Shaping a minibinder for a helix-turn-helix domain-containing protein

The binder covered a mostly helical surface of its target, a helix-turn-helix domain-containing protein, where aromatic rings and leucines lay among charged side chains and neighboring loops. The binder itself had 63 residues and three helices. Every structure and binding effect here was computed, not measured.

Target sequence: MLAYGFDLDTNMNFEERLLRALDEAGISQSELGRRVGVNSQTVSNWCNTGNFPRKEKLALFPEALGKPLYWFFLTDEEESYLKATSESKTVLNEKQAALLEIFDQLPEVEQTRFIELASNRLEELDKFMAEFLSKRKIEPSPTKD

Starting binder: MSGFPFEEVERSARLYGDEGLIAFRVYLRIKRILGNPLDVESFRAFLREFLRFRARELRRRAR

In silico complex, binder last:
């Protein structure tokens, strides 16, 4: 608990992230407005006055700005960590290399089937975790046991 | 808030390493900023999309 008691807002600044995304995409606030269906004053308010886009408009940011939605809510430290991890993961680790070696030896039909099986397993694990965690939510108090 | 299983959800996110913990903190920020309630289903949906995008990012950079 204490190890994860970081102030959620210490270094996160949505306005700064939005302005940076515009700069990196090379588009104006007016162009963003056209892409997400709002006038340029609405975009200016998002960048300067602390107004937040509605959920529907936020959902358009990844396509409009080339940044995933979560990126706009990262701290600089979290961004640096994710970038460093991405750079290290461009080199295959032992498990990835072994997987690709096996995959490359499969006929194309079996490659397709293997991807389907792996996708199904991934979905099963997600459903299992969601169900497991939902039982925890039902309990009356986290401190009772 | 009081019904959300913070410790268990955080532990489940940690199975994906520090990236999973980052995803959990970003989820909490979004929910707080939008004033939306916390629930396990919305967290799992967020984590699924986060992990999907991270996998696509790695594939894009490798090319």
């Amino acid at each position: 608990m204490l190890a994860y008691g970081f102030d959620l807002d210490t270094n996160m600044n949505f306005e700064e992230r939005l302005l940076r995304a515009l700069d990196e995409a090379g588009i104006s606030q007016s162009e963003l407005g056209r892409r997400v269906g709002v006038n340029s004053q609405t975009v200016s308010n998002w960048c300067n006055t602390g107004n937040f886009p509605r959920k529907e408009k936020l959902a358009l940011f990844p396509e409009a700005l080339g940044k995933p939605l979560y990126w706009f809510f990262l701290t600089d430290e979290e961004e640096s960590y994710l970038k460093a991890t991405s750079e290290s993961k461009t080199v295959l680790n032992e498990k990835q290399a072994a997987l690709l070696e096996i995959f490359d030896q499969l006929p194309e039909v079996e490659q397709t089937r293997f991807i389907e099986l792996a996708s199904n397993r991934l979905e099963e694990l997600d459903k299992f975790m969601a169900e497991f965690l939902s039982k925890r939510k039902i309990e009356p108090s986290p401190t009772k046991d | 808030m009081s019904g959300f299983p913070f410790e268990e959800v955080e532990r489940s996110a940690r199975l994906y390493g520090d990236e999973g913990l980052i995803a959990f903190r970003v989820y909490l920020r979004i929910k707080r900023i939008l004033g939306n309630p916390l629930d396990v289903e919305s967290f799992r949906a967020f984590l699924r999309e986060f992990l999907r995008f991270r996998a696509r990012e790695l594939r894009r950079r490798a090319r």

Each variant was built on the best design so far, called the reference, and compared with it.

The first variant changed valine 40 to leucine and leucine 58 to glutamate in helix 3. Val40 had touched target Leu133, and Leu58 target Ser86 and Lys89. With both mutations made, the binder was predicted to grip about as tightly as the reference. Glu58 formed a salt bridge with target Lys89, but exposed charge pairs often gain little in water. Neither mutation was kept.

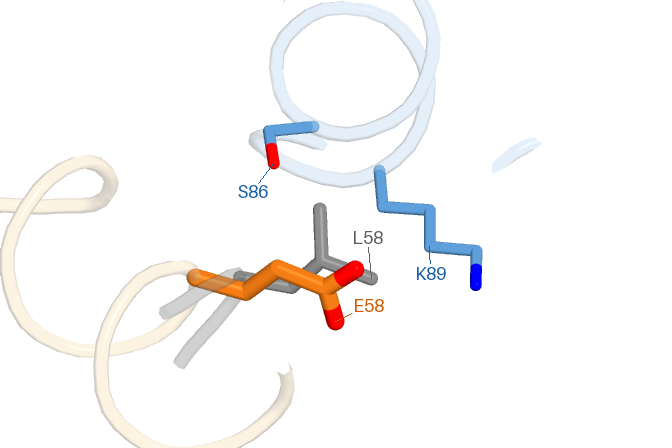
Leucine 58 to glutamate beside target Ser86 and Lys89, with the old side chain gray, the new one orange and target residues blue. These views use one predicted model apiece and draw its polar contacts as dashes; only those that persist from model to model count as bonds in the text.

In helix 2, isoleucine 30 to tryptophan and arginine 32 to tyrosine replaced residues resting on target Phe73 and Leu8, respectively. Modelled binding moved neither up nor down, and the reference stood. Trp30 added target Leu69, while Tyr32 switched to target Ala3 and Tyr4, so reaching more surface brought no evident benefit.

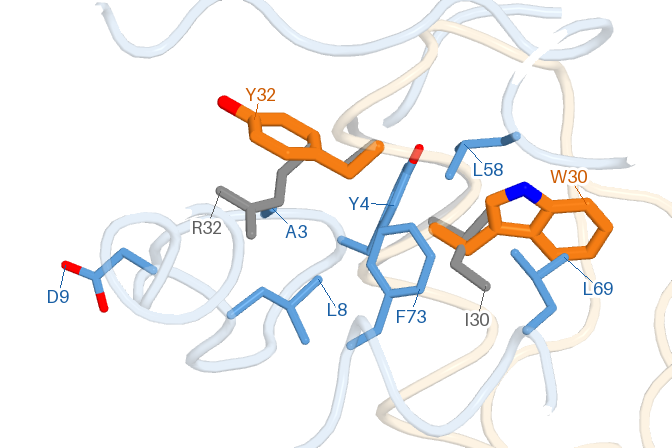
Arginine 32 to tyrosine and isoleucine 30 to tryptophan, with target Tyr4, Leu8, Leu69 and Phe73.

The binder was next modified by glycine 3 to glutamate in a loop and serine 12 to tyrosine in helix 1. The glycine had only grazed target Lys137, and the serine target Met129 and Leu133. Predicted affinity held steady, and both were set aside. Tyr12 settled against target Met129, while Glu3 found no lasting partner.

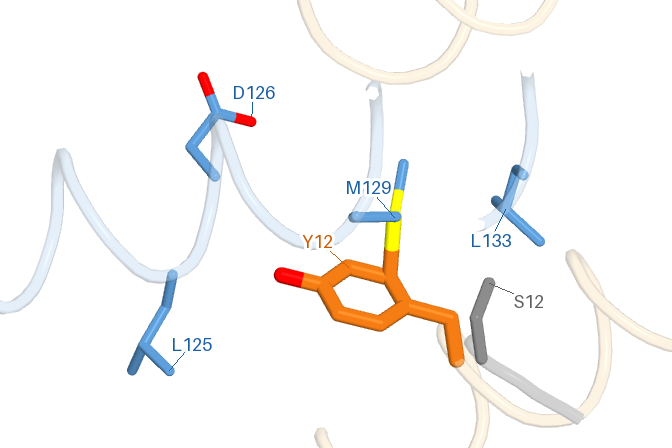
Serine 12 to tyrosine near target Met129 and Leu133.

Arginine 25 to tryptophan in helix 2 came with arginine 54 to tryptophan in helix 3. Arg25 had leaned on target Phe6, while Arg54 hydrogen-bonded to the target's Ser86 and Leu82 backbone. The prediction was greatly reduced binding, and the pair was dropped. No reliable bound arrangement emerged, so lost hydrogen bonds and added bulk were only possible explanations.

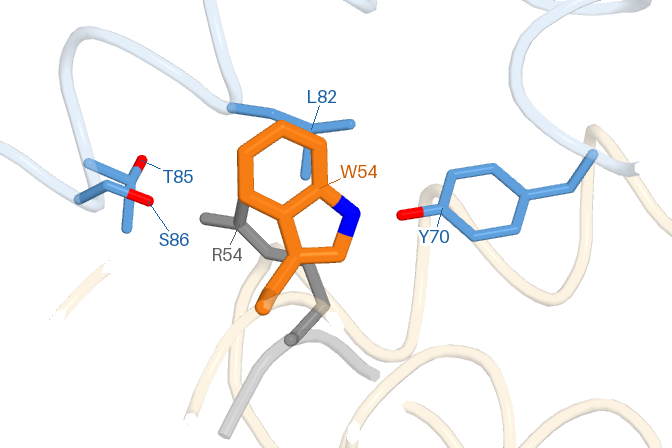
Arginine 54 to tryptophan, with target Tyr70, Leu82, Thr85 and Ser86.

Aspartate 18 to glutamate altered a helix 2 residue lying against target Tyr81, and asparagine 36 to glutamate a loop residue with no regular partner. Together they left the predicted hold tighter, and this became the reference. Glu18 stayed on target Tyr81, while Glu36 formed a salt bridge with target Lys55, which binder Leu34 now touched too. Engaging that lysine plausibly helped, though neither mutation was tested alone.

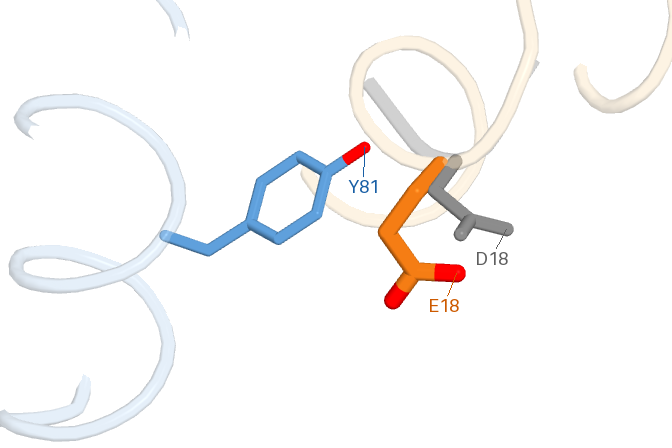
Aspartate 18 to glutamate beside target Tyr81.

Next came isoleucine 22 to glutamine in helix 2 and phenylalanine 50 to tryptophan in helix 3. Ile22 had nestled among target Glu78, Tyr81 and Leu82, and Phe50 against target Tyr70 and Leu82. Once mutated, the binder was expected to grip far more loosely, and it was discarded. Gln22 gained a hydrogen bond to the target's backbone but lost target Tyr81, Trp50 kept both partners, and binder Val26 lost target Phe73. A polar amide, a larger ring or both may have disturbed the hydrophobic packing.

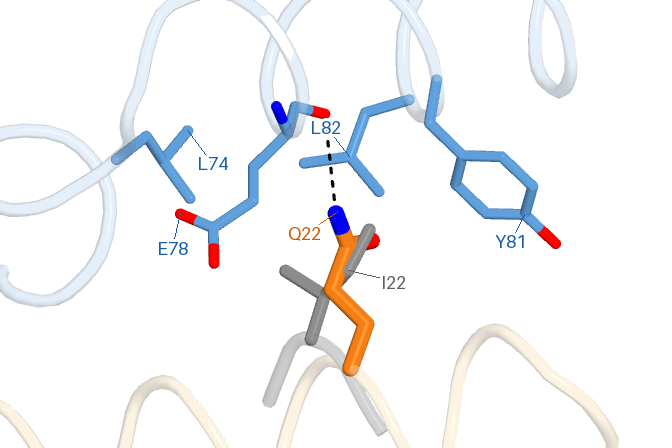
Isoleucine 22 to glutamine among target Leu74, Glu78, Tyr81 and Leu82.

Phenylalanine 46 to alanine and phenylalanine 53 to glutamate removed two rings from helix 3. Phe46 had skimmed target Tyr70, while Phe53 lay on target Pro68 and Tyr70. Computed binding moved upward, and both mutations were carried forward. Ala46 made no consistent contact, and Glu53 kept both neighbors. Apparently neither ring was needed, but the contacts did not explain the gain.

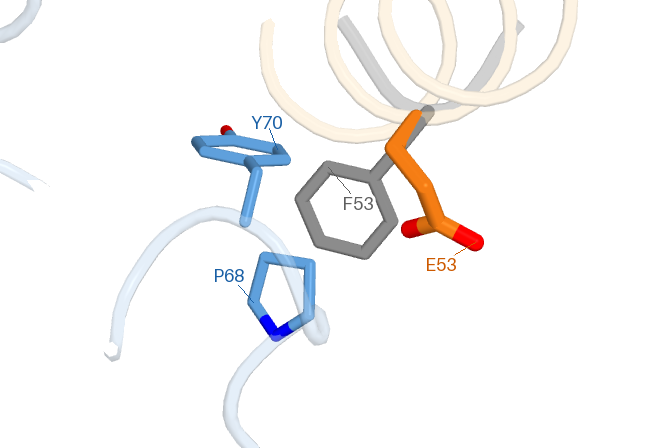
Phenylalanine 53 to glutamate beside target Pro68 and Tyr70.

Two loops were modified through proline 5 to tyrosine and glutamate 36 to aspartate. Pro5 had touched target Arg136, and Glu36 had paired with target Lys55. Predicted affinity was essentially unchanged, so the reference stayed. Tyr5 moved to target Lys137, and the shorter Asp36 lost the salt bridge, suggesting that this bridge alone was not decisive.

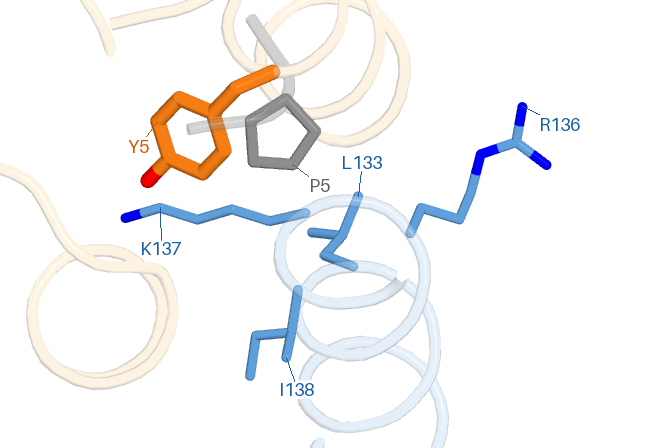
Proline 5 to tyrosine near target Arg136 and Lys137.

Glutamate 8 to lysine reversed a helix 1 charge paired with target Arg136, while arginine 32 to tryptophan replaced a residue now only brushing target Phe6 and Asp7. The predicted call was no real effect on binding, and neither was adopted. The binder shifted, placing Lys8 on target Phe132 and Trp32 on target Met1, Ala3 and Tyr4. New packing may have offset the lost salt bridge.

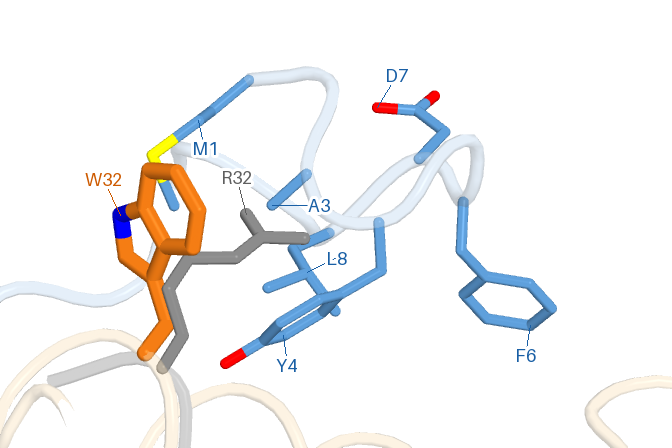
Arginine 32 to tryptophan, with target Met1, Ala3, Tyr4, Phe6 and Asp7.

Arginine 29 to proline in helix 2 accompanied phenylalanine 50 to tyrosine. On the target, Arg29 had formed salt bridges with Asp9 and Glu78, touched Met12 and hydrogen-bonded to the Phe73 backbone. Binder Phe50 sat on target Tyr70 and Leu82. These mutations left the modelled hold far looser and were rejected. The binder could not be placed with confidence. Proline cannot supply arginine's polar contacts and tends to break helices, making it the likelier cause, though the tyrosine could have contributed.

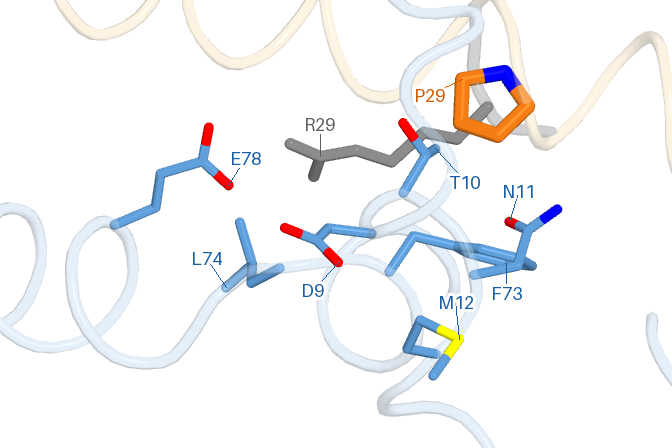
Arginine 29 to proline, with target Asp9, Met12, Phe73 and Glu78.

Phenylalanine 6 to arginine in helix 1 and valine 40 to glutamate introduced two charges. The binder's Phe6 had met the target's own Phe6, and Val40 target Ala130 and Leu133. With these in place, the predicted grip about matched the reference, which was retained. Neither new residue held a contact, suggesting both positions were peripheral, although a new salt bridge from binder Arg32 to target Asp9 may have compensated.

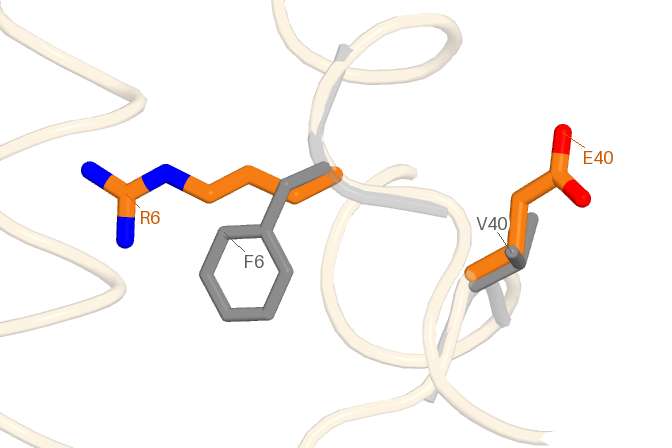
Phenylalanine 6 to arginine and valine 40 to glutamate, with the old binder overlaid on the new pose and no target residue near enough to draw.

Isoleucine 22 to asparagine was paired with arginine 32 to tryptophan. Ile22 had contacted target Glu78, Tyr81 and Leu82, while Arg32 grazed target Phe6 and Asp7. Modelled binding moved sharply downward, and the variant was dropped. Asn22 scarcely reached the target, Trp32 touched target Met1, and binder Glu19, Val26 and Leu34 all lost contacts. Since Trp32 had been tolerated earlier, the small polar residue at position 22 was probably responsible.

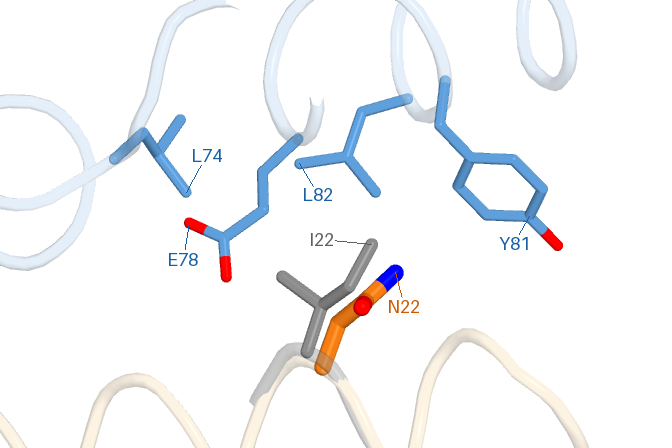
Isoleucine 22 to asparagine among target Leu74, Glu78, Tyr81 and Leu82.

Helix 3 was modified by glutamate 57 to glycine and leucine 58 to glycine. Glu57 had no stable partner, while Leu58 rested on target Ser86 and Lys89. Expected affinity stayed level, and neither was kept. Gly57 remained free and Gly58 hardly reached target Lys89, so packing at this end seemed to matter little.

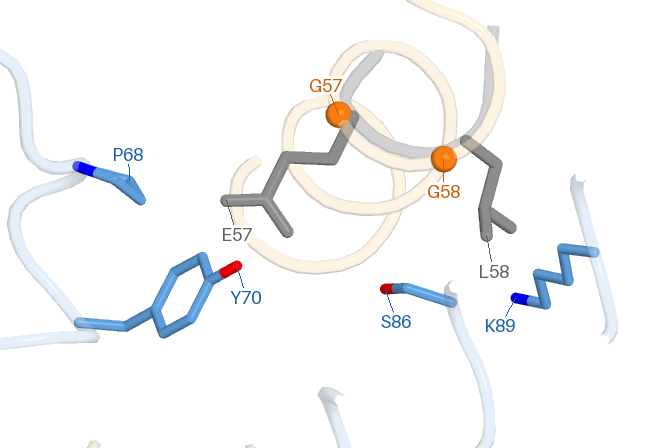
Leucine 58 to glycine and glutamate 57 to glycine, with target Pro68, Tyr70, Ser86 and Lys89.

Arginine 44 to aspartate and arginine 54 to lysine followed in the same helix. Arg44 had paired with target Asp126 and touched target Met129 and Ala130, while Arg54 hydrogen-bonded to target Leu82 and Ser86. The prediction was reduced binding, so the reference remained. The binder shifted, and both replacements made only glancing contact. Aspartate may have been repelled by target Asp126, and lysine may have been unable to reproduce arginine's branched hydrogen bonding.

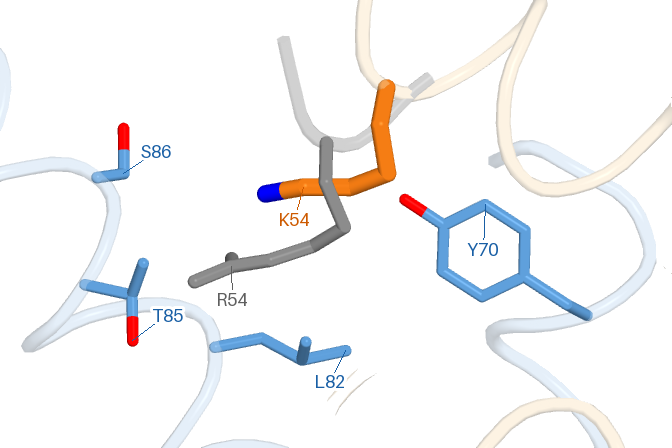
Arginine 54 to lysine, with target Tyr70, Leu82, Thr85 and Ser86.

In helix 2, valine 26 to methionine lengthened a residue touching target Tyr70 and Phe73, while isoleucine 33 to valine shortened one touching target Phe52 and Phe73. The pair left the computed hold much looser and was discarded. Both positions lost target Phe73 while keeping their other partner, which suggested that a close fit around this ring mattered.

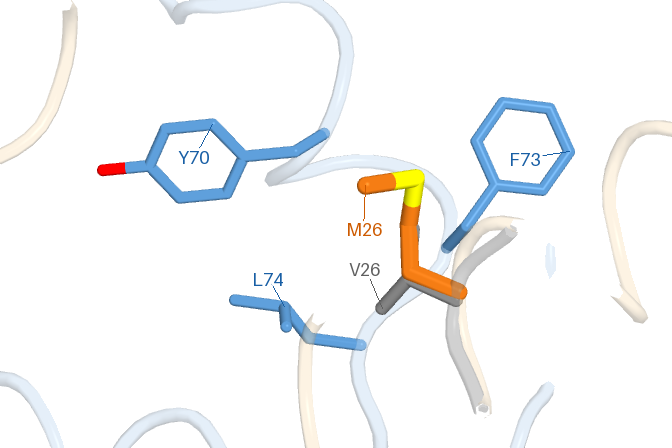
Valine 26 to methionine beside target Tyr70, Phe73 and Leu74.

Isoleucine 30 to valine trimmed a residue on target Phe73, and phenylalanine 50 to leucine one spanning target Tyr70 and Leu82. After these mutations, the binder was predicted to grip more loosely, and neither was retained. Val30 still reached target Phe73, but Leu50 lost target Leu82, perhaps being too small to span the patch.

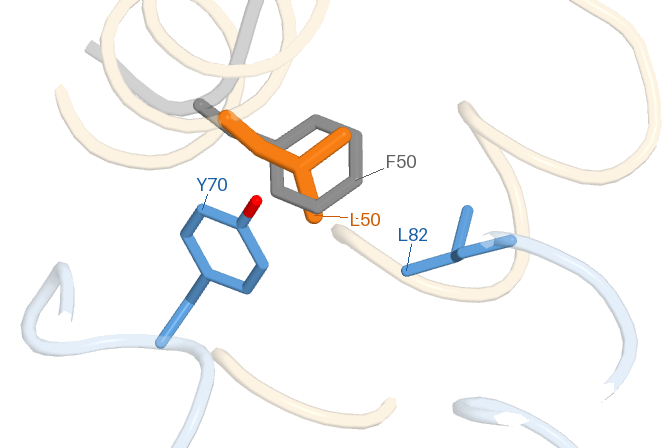
Phenylalanine 50 to leucine beside target Tyr70 and Leu82.

Isoleucine 33 to leucine came with arginine 48 to glutamate. Ile33 had lain against target Phe52 and Phe73, while Arg48 in helix 3 only brushed target Asp126. Modelled binding moved upward, making this the reference. Leu33 kept both rings and Glu48 had no lasting contact, while binder Glu8 left target Arg136 and binder Arg44 lost its bridge to target Asp126. Leucine may have fitted the rings better, but the contacts did not settle the cause.

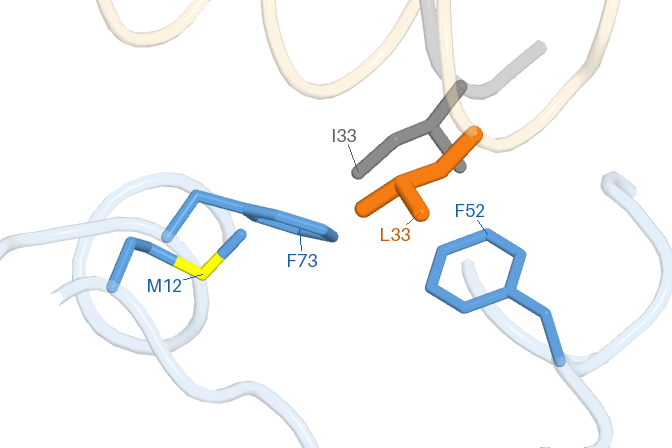
Isoleucine 33 to leucine, with target Met12, Phe52 and Phe73.

That variant was the best overall, with predicted binding far better than the start and a confidently modelled interface. It carried six new residues: Glu18, Leu33, Glu36, Ala46, Glu48 and Glu53.

Final binder: MSGFPFEEVERSARLYGEEGLIAFRVYLRIKRLLGEPLDVESFRAALEEFLRERARELRRRAR

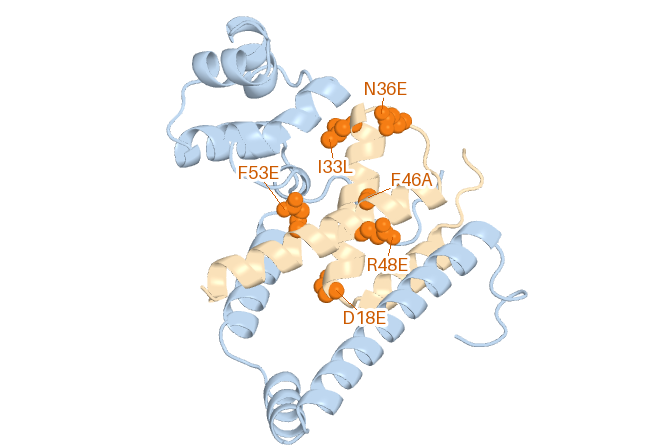
The final complex, with the target pale blue, the binder pale orange and side chains differing from the start as orange spheres.

Overall, the predictions favored closely fitted aliphatic side chains along binder helix 2: Ile22 against target Tyr81 and Leu82, and Val26, Ile30 and Leu33 around target Phe73. They also favored binder Phe50 across target Tyr70 and Leu82, with arginines at binder positions 29 and 54 bonding to target backbone and side chains. Glutamates suited binder positions 18, 36, 48 and 53, while positions 32, 40 and 58 were permissive.

Because mutations came in pairs, individual roles remained inferences. With that caution, the predictions argued against polar residues at binder position 22, proline at 29, replacing Phe50 or Arg54, and size changes that gave up contact with target Phe73.